# Tuning a minibinder against a protein kinase

The starting design is a helical minibinder of 90 residues that rests its first, second and fourth helices against a non-specific serine/threonine protein kinase from Protostomia. All structures and binding outcomes here are computed predictions, and none comes from an experiment.

Target sequence: MERLRSSQNREVRIGNYKVVRKIGCGSFGDIYLGIYIHSGERVAIKVESSKVRHPQLNYERRIYRALRPAHGLPRIRYFHKEEHYQAMVMDLLGPSLERLFQFCERAFTIKTVLLLAEQMLRRVEYVHNRGFLHRDIKPDNFLMGLGTMSKQVYLIDFGLSKKYLDITTGVHIPYREERSLTGTARYASIGAHAGVESARRDDMVAVGYVLMYFNRGSLPWQDLKASTKQQKYERIHEKKISVSIEVLCEGFPCEFTMYLNYCRGMGFYDKPNYDFICRMFRMLRNGLNLRPGLIYDWDMLMMKFHNTQKNPGIGMRVFPPKQKEDDGISGEPIIKDEKCNFWP

Starting binder sequence: MSEYIEEYLEWFAESYDFDQMIEIAEQVFDDPEAIEQLKKFLELIAKKKGGKKELSSMTAKELKILLDALSQKDSKSFAKAIEELEKENK

Modelled complex:
Amino acid sequence: MERLRSSQNREVRIGNYKVVRKIGCGSFGDIYLGIYIHSGERVAIKVESSKVRHPQLNYERRIYRALRPAHGLPRIRYFHKEEHYQAMVMDLLGPSLERLFQFCERAFTIKTVLLLAEQMLRRVEYVHNRGFLHRDIKPDNFLMGLGTMSKQVYLIDFGLSKKYLDITTGVHIPYREERSLTGTARYASIGAHAGVESARRDDMVAVGYVLMYFNRGSLPWQDLKASTKQQKYERIHEKKISVSIEVLCEGFPCEFTMYLNYCRGMGFYDKPNYDFICRMFRMLRNGLNLRPGLIYDWDMLMMKFHNTQKNPGIGMRVFPPKQKEDDGISGEPIIKDEKCNFWP
Amino acid sequence: MSEYIEEYLEWFAESYDFDQMIEIAEQVFDDPEAIEQLKKFLELIAKKKGGKKELSSMTAKELKILLDALSQKDSKSFAKAIEELEKENK
């Protein structure tokens, strides 16, 4: 990294971008706020140490390249290799849906859930139509945009992604078993826990689990205790089997039950009917006679927040949040397959 | 809750404009006069800022005045906010 200005404090530069501060972590490496030195435009910079055993950042860059041009994905602006680091410069985005869920005290109204559902499904559809599986669908990987795009949902973090289809020939990857769990255990499909090769159906199940996480405030398998990570994953797997879709979705519109039953009934090679599913959720939203417009729960909460926090909104009380988040498995994804072996 | 407030406010101020704030207020406020006074307040700020309508154009004092008035959601609060803004111009 070049120093741009120094008076004994290190100012770090990557190409024409000044590194400002750390703003998060991805599946691989750290994410920093950066500034393009010629315009002052803010960017995100993902940095991966050359010391990692199985570098993944260049793979992720190639995935982003294969997905362009894209609505709802960040653009890659610059990629830099040097002896000690690789760095990928991309569009800066807004907060993740996990952060906004926490901001709303882990309670989203049905309006917010349905507005998000349609966009999340369209982002996943785009990735699938370009021949890739995301394989780590979770609230942390859906971000709102900045500025004029602040109402739009973006999908990020393709470090665990896999090509499943050659879009030129139509050749799909073969069905296989004995695969290690990929992604984040909280949102992984039952098939993924069982070692079945991931397909489009598994990304779709993960979307369903995220939607029910938003509806419920938590998932039944998120607070399980175990001595080891392997035992914890086995307990999560067992809990997912024992809790039926009907029980998981009890008290919520039947469209969520229909969605998850649809996803679980899909064959390995099946293409989801994204248009039908998005239409189903849109019709539900329209039929509930909700207030119109792209106004989310966090917008409503913002109008009340500075009032010294004594008057929480109605949506904030529907599903009272836990005092402390404790899923024991949240955090960095687990990778163990032929393409990707980054995580220790 | 407070651990996420500053992050949200920074994003909101950088991403939203006065028209979007009015749209949200129309969903939240029951008092049409309060909405009209909010519009007047934001118009006064926009004139002071050379026609700029981004929340990021506001000073910390101006933002505090706005947020205090928003907490009360009535026409008196925004009238008071307009008066406070006009005192800052003296």
């Amino acid at each position: 990294m070049e120093r741009l200005r120094s008076s004994q404090n290190r100012e770090v530069r990557i190409g024409n971008y000044k590194v400002v501060r750390k703003i998060g972590c991805g599946s691989f490496g750290d994410i920093y706020l950066g500034i393009y030195i010629h315009s002052g435009e803010r960017v995100a910079i993902k940095v991966e140490s050359s010391k990692v055993r199985h570098p993944q950042l260049n793979y992720e860059r190639r995935i982003y390249r294969a997905l362009r041009p894209a609505h709802g994905l960040p653009r890659i602006r610059y990629f830099h290799k040097e002896e000690h680091y690789q760095a990928m410069v991309m569009d800066l985005l807004g907060p993740s849906l996990e952060r906004l869920f926490q901001f709303c005290e882990r309670a989203f109204t049905i309006k917010t859930v349905l507005l998000l559902a349609e966009q999340m499904l369209r982002r996943v559809e785009y990735v699938h139509n370009r021949g890739f599986l995301h394989r780590d669908i979770k609230p942390d990987n859906f971000l709102m945009g900045l500025g004029t795009m602040s109402k739009q949902v973006y999908l990020i973090d393709f470090g665990l992604s896999k090509k499943y289809l050659d879009i030129t020939t139509g050749v799909h990857i073969p069905y296989r078993e004995e695969r290690s769990l990929t992604g984040t255990a909280r949102y992984a499909s039952i098939g993924a826990h069982a070692g079945v090769e991931s397909a489009r159906r598994d990304d779709m199940v993960a979307v369903g689990y995220v939607l029910m996480y938003f509806n419920r405030g938590s998932l039944p398998w998120q607070d399980l205790k175990a001595s080891t990570k392997q035992q914890k994953y086995e307990r999560i797997h067992e809990k997912k089997i024992s809790v039926s879709i009907e029980v998981l979705c009890e008290g919520f519109p039947c469209e969520f039950t229909m969605y998850l039953n649809y996803c679980r009934g899909m064959g390995f090679y099946d293409k989801p009917n994204y248009d039908f599913i998005c239409r189903m959720f849109r019709m539900l939203r329209n039929g509930l006679n909700l207030r119109p417009g792209l106004i989310y729960d966090w917008d409503m909460l913002m109008m009340k927040f500075h009032n010294t926090q004594k008057n929480p909104g109605i949506g904030m009380r529907v599903f009272p949040p836990k005092q402390k988040e404790d899923d024991g498995i949240s955090g960095e994804p687990i990778i163990k397959d032929e393409k990707c072996n980054f995580w220790p | 809750m407070s651990e996420y407030i500053e992050e949200y406010l920074e994003w909101f101020a950088e991403s939203y404009d006065f028209d979007q704030m009015i749209e949200i207020a129309e969903q939240v406020f029951d008092d049409p006069e309060a909405i009209e006074q909010l519009k007047k307040f934001l118009e006064l700020i926009a004139k002071k800022k050379g026609g700029k309508k981004e929340l990021s154009s506001m000073t910390a004092k101006e933002l505090k005045i706005l947020l205090d008035a928003l907490s009360q959601k009535d026409s008196k609060s925004f009238a008071k906010a307009i008066e406070e803004l006009e005192k800052e111009n003296k």

On binder helix 1, Tyr8 and Trp11 lie against the target's Trp298, while Glu7 and Glu14 form salt bridges with target Arg99 and Arg42. Helix 2 covers the target's Ile295, Met300 and Met303, and helix 4 reaches its His306 and Asn307. Each round makes one mutation in the running best, which at first is this design.

## Round 1: Ile24 to Arg

What happens when binder Ile24, in helix 2, becomes arginine?

Result: The design ranks far worse. Isoleucine sits against target Ile295, Asp299 and Met303, whereas the arginine variant cannot be placed reliably on the target. A long, charged side chain probably fits this largely nonpolar spot poorly, even with an aspartate nearby.

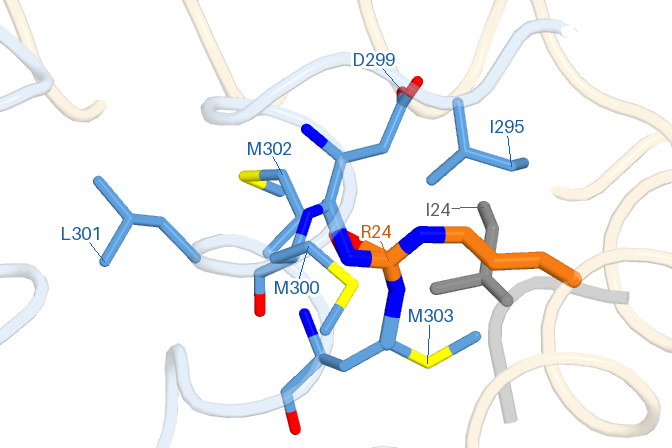
Ile24 to Arg, with the old side chain gray, the new one orange and target residues, including Ile295, Asp299 and Met303, blue. Each close-up shows one of several predicted models, with close polar atoms joined by dashes; only those that persist from model to model count as bonds in the text.

## Round 2: Gln27 to Glu

How does the binder fare with glutamate replacing Gln27 in helix 2?

Result: It is predicted to bind worse. Glutamate stays against target Arg291, Ile295 and Met300 and gains a salt bridge with Lys111, but loses the hydrogen bond to the backbone of Pro292. Glutamine's amide can donate that bond and a carboxylate cannot, a loss that may outweigh the new charge pair.

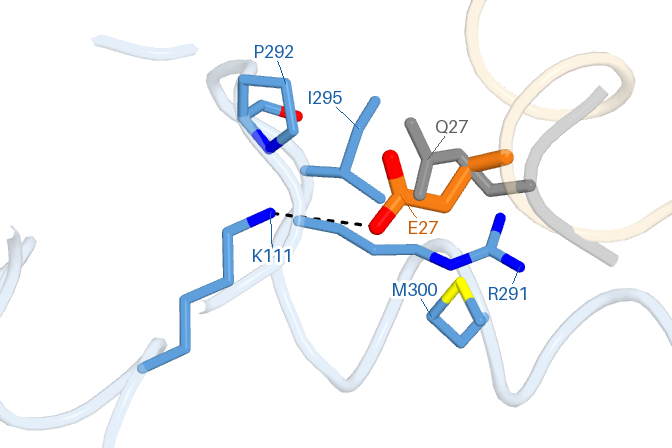
Gln27 to Glu beside target Lys111, Arg291 and Pro292.

## Round 3: Ala25 to Pro

What does proline do in place of binder Ala25, also in helix 2?

Result: Predicted binding is far worse. Alanine only grazes target Met303, yet with proline no dependable binding arrangement emerges. Proline lacks the backbone hydrogen that helical bonding needs, so it likely distorts the helix that positions its neighbours.

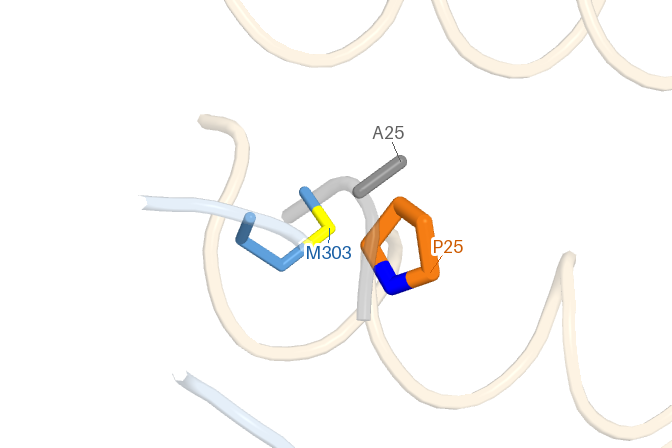
Ala25 to Pro near target Met303.

## Round 4: Ser71 to Asn

Does it matter if binder Ser71, in helix 4, becomes asparagine?

Result: The ranking hardly moves. Serine touches target His306 and Asn307, and asparagine keeps only His306. Either small polar residue seems acceptable, and serine stays.

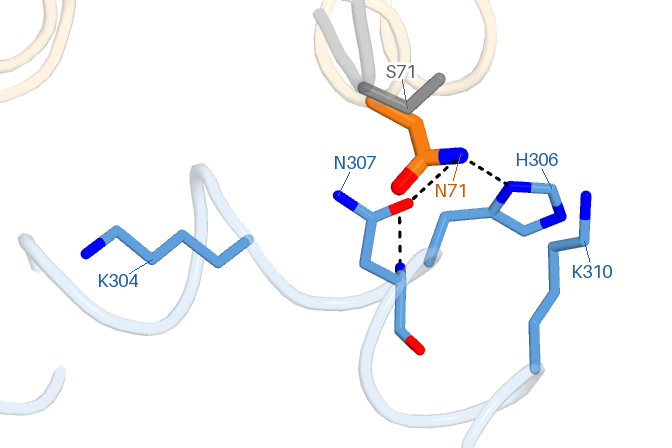
Ser71 to Asn with target His306 and Asn307.

## Round 5: Leu67 to Arg

What follows from changing binder Leu67, a turn earlier in helix 4, to arginine?

Result: This variant ranks worse, leaving the starting design as the running best. Leucine leans on target His306, while arginine lies against Met302 instead. Bringing a charge toward that nonpolar side chain without a salt bridge may be the cost.

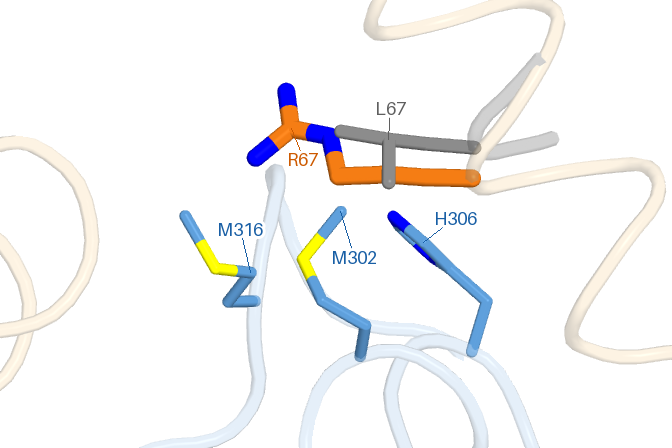
Leu67 to Arg with target Met302 and His306.

## Round 6: Ile5 to Arg

How does arginine fare in place of binder Ile5, early in helix 1?

Result: The design ranks better, and Arg5 joins the running best. Like isoleucine, arginine lies against target Phe103 and Phe305, but it also reaches Thr308 and hydrogen-bonds to it. Its carbon stem plausibly preserves the nonpolar contact while its tip finds a polar partner.

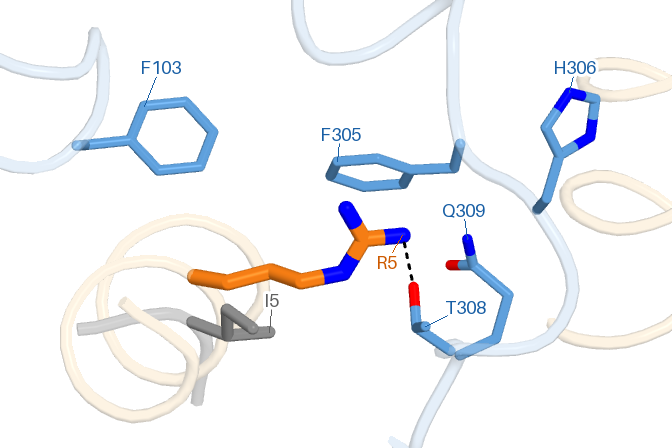
Ile5 to Arg beside target Phe103, Phe305 and Thr308.

## Round 7: Ile24 to Tyr

With Arg5 in place, what if binder Ile24 in helix 2 becomes tyrosine?

Result: It is predicted to bind far worse than the running best. Tyrosine keeps isoleucine's partners and adds target Met300, including a hydrogen bond to its backbone. However, binder Val28 loses its contact with target Met303, and contacts change on helices 1 and 4. Together with the arginine outcome, this suggests a site too tight for larger side chains.

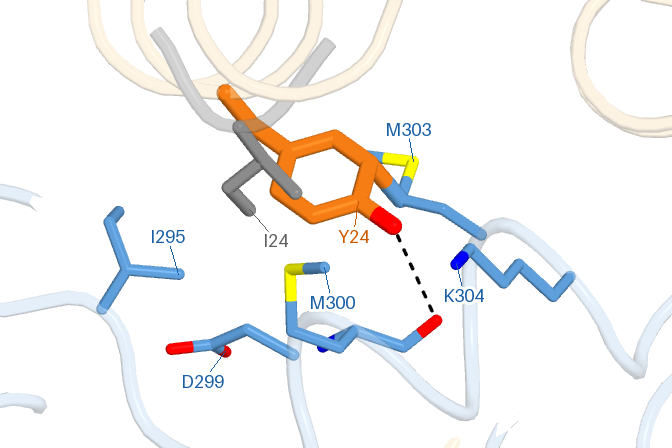
Ile24 to Tyr among target Ile295, Asp299, Met300 and Met303.

## Round 8: Glu14 to Met

What comes of swapping binder Glu14, in helix 1, for methionine?

Result: The two designs rank about level, so glutamate remains. The salt bridge to target Arg42 gives way to packing against Arg42 and Leu146, and binder Glu10 pairs with target Arg21. The gains and the loss may cancel.

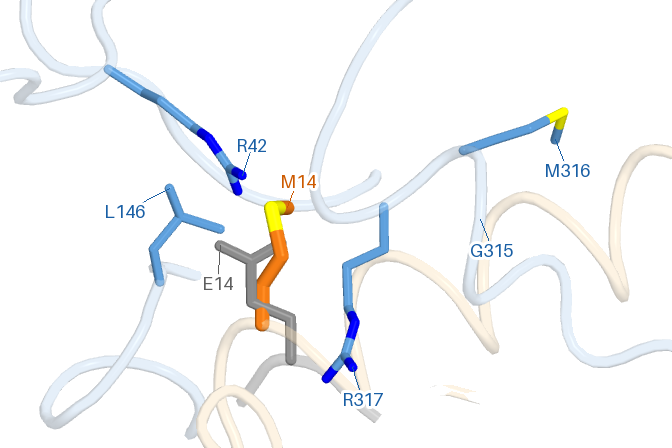
Glu14 to Met near target Arg42 and Leu146.

## Round 9: Leu9 to Arg

How does the binder respond when Leu9 in helix 1 becomes arginine?

Result: It ranks far worse. In the running best, leucine touches target Met302 and Phe305, and arginine retains only Phe305. The binder shifts, and its Tyr4 and Arg5 both lose target Phe103. A charge on this nonpolar patch appears to unseat the start of the helix.

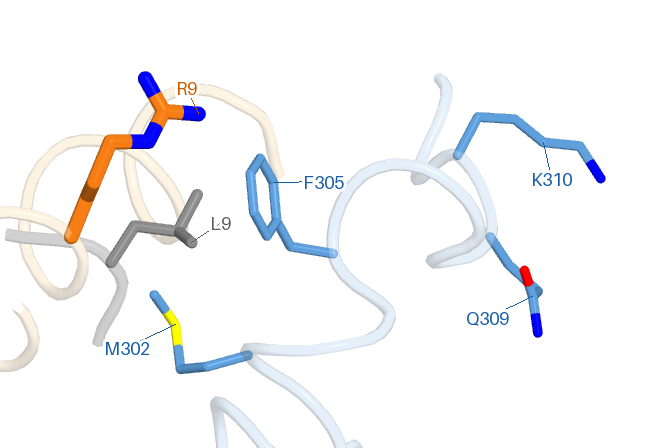
Leu9 to Arg beside target Met302 and Phe305.

## Round 10: Val28 to Ala

What is the effect of trimming binder Val28, in helix 2, to alanine?

Result: Predicted binding is better, and Ala28 is carried forward with Arg5. Alanine touches target Met300 and Met303 just as valine does. Meanwhile binder Phe29 gains contact with target Met303, and binder Glu10 with target Arg317. The smaller residue may let the helix settle more comfortably, and alanine also favors helices more than valine does.

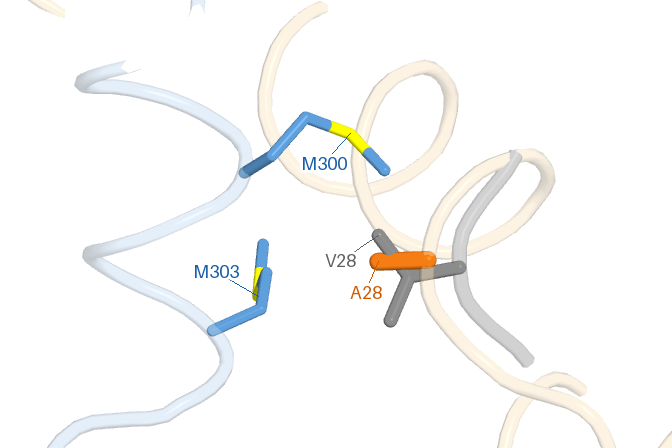
Val28 to Ala with target Met300 and Met303.

## Round 11: Lys64 to Thr

Where does the design rank with threonine replacing binder Lys64 in helix 4?

Result: It ranks about the same, and lysine is kept. Both residues merely brush target Asn307, so little seems to depend on this side chain.

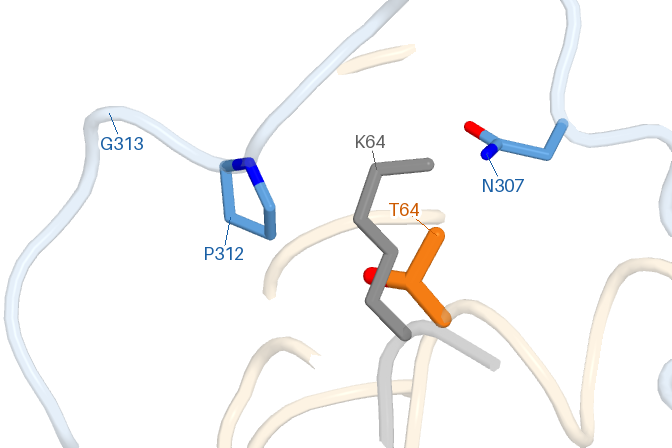
Lys64 to Thr near target Asn307, Pro312 and Gly313.

## Round 12: Glu14 to Gln

What if binder Glu14 in helix 1 becomes its neutral counterpart, glutamine?

Result: Predicted binding is essentially unchanged, and glutamate stays. Glutamine gives up the salt bridge and scarcely reaches target Arg42. Since methionine also drops that bridge without penalty, the pairing probably contributes little.

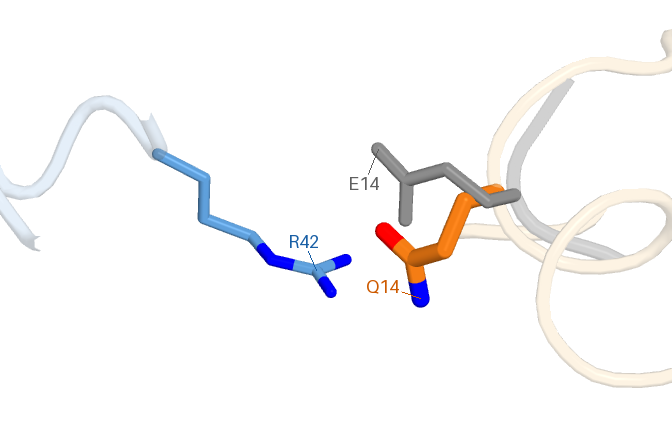
Glu14 to Gln beside target Arg42.

## Round 13: Trp11 to Tyr

How does tyrosine compare with the binder's Trp11 in helix 1?

Result: The tyrosine variant ranks far worse. It keeps target Gly94 and Pro95 and picks up Leu146, but loses Met144, Ser150, Trp298 and the hydrogen bond to the backbone of Gly145. A single ring apparently cannot span this pocket or reproduce the bond from tryptophan's ring nitrogen.

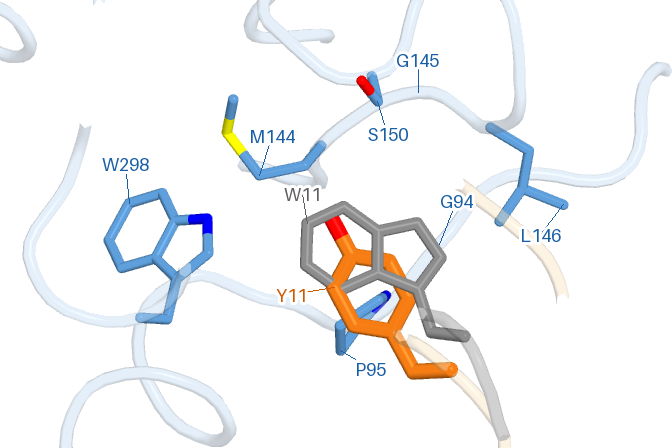
Trp11 to Tyr among target Pro95, Met144, Gly145 and Trp298.

## Round 14: Asp68 to Glu

Does lengthening binder Asp68, in helix 4, to glutamate change anything?

Result: The ranking holds about steady, and aspartate is retained. Its hydrogen bond to target Asn307 dwindles to a faint touch with glutamate, while binder Leu67 gains target Pro312. The bond appears dispensable.

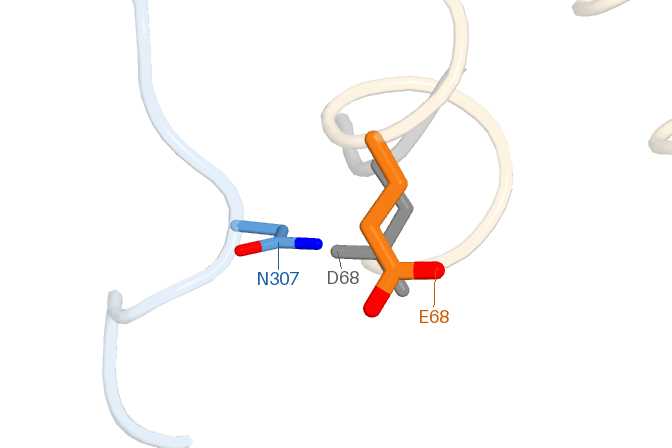
Asp68 to Glu near target Asn307.

## Round 15: Phe12 to Met

What happens when methionine replaces binder Phe12 in helix 1?

Result: The design is predicted to bind better and becomes the running best. Phenylalanine rests on target Met302, which methionine hardly reaches, so the local contact does not explain the gain. Elsewhere, binder Tyr8 gains a hydrogen bond to target Asp299, and binder Gln20 and Met21 meet target Lys151 and Met302, respectively. Removing the rigid ring may let these neighbours close in.

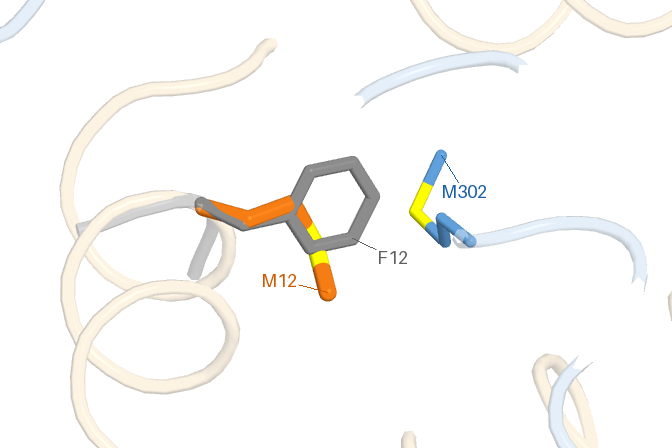
Phe12 to Met beside target Met302.

## Ile5 to Arg, Val28 to Ala and Phe12 to Met together

The overall best design carries these three mutations. It ranks far better than the start, and its interface is predicted with confidence.

Final binder sequence: MSEYREEYLEWMAESYDFDQMIEIAEQAFDDPEAIEQLKKFLELIAKKKGGKKELSSMTAKELKILLDALSQKDSKSFAKAIEELEKENK

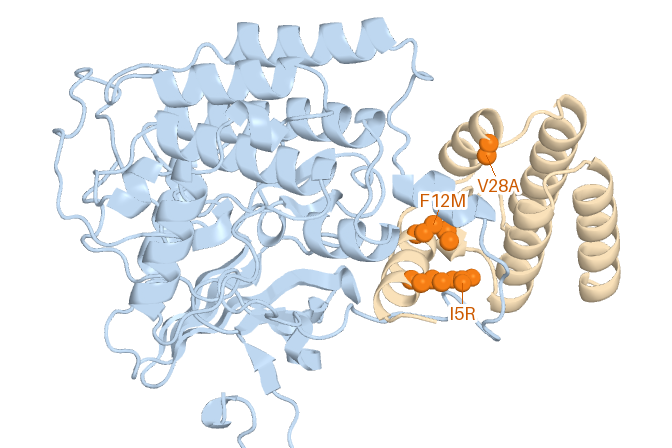
The final complex, with the target pale blue, the binder pale orange and the changed side chains Arg5, Met12 and Ala28 as orange spheres.

## What this target wants from a binder

The predictions favor an interface carried by binder helices 1 and 2. On helix 1, they prefer tryptophan at 11, spanning target Pro95, Met144 and Trp298, and nonpolar leucine at 9, against target Phe305. Binder position 5 suits arginine's long stem and polar tip, and position 12 does better with flexible methionine than with phenylalanine. The binder's Tyr4, Tyr8 and Tyr16 also line the modelled interface, though they are never varied.

On helix 2, the predictions favor compact, nonpolar side chains facing target Met303, with isoleucine at binder position 24 and alanine at 28, along with a hydrogen-bond-donating glutamine at 27. Binder positions 14, 64, 68 and 71 tolerate the mutations tried.

In the binder, the predictions argue against arginine at 9, 24 or 67, tyrosine at 11 or 24, glutamate at 27 and proline at 25. An added salt bridge or hydrogen bond does not by itself make a design rank better, so judge each side chain by how the interface around it fits.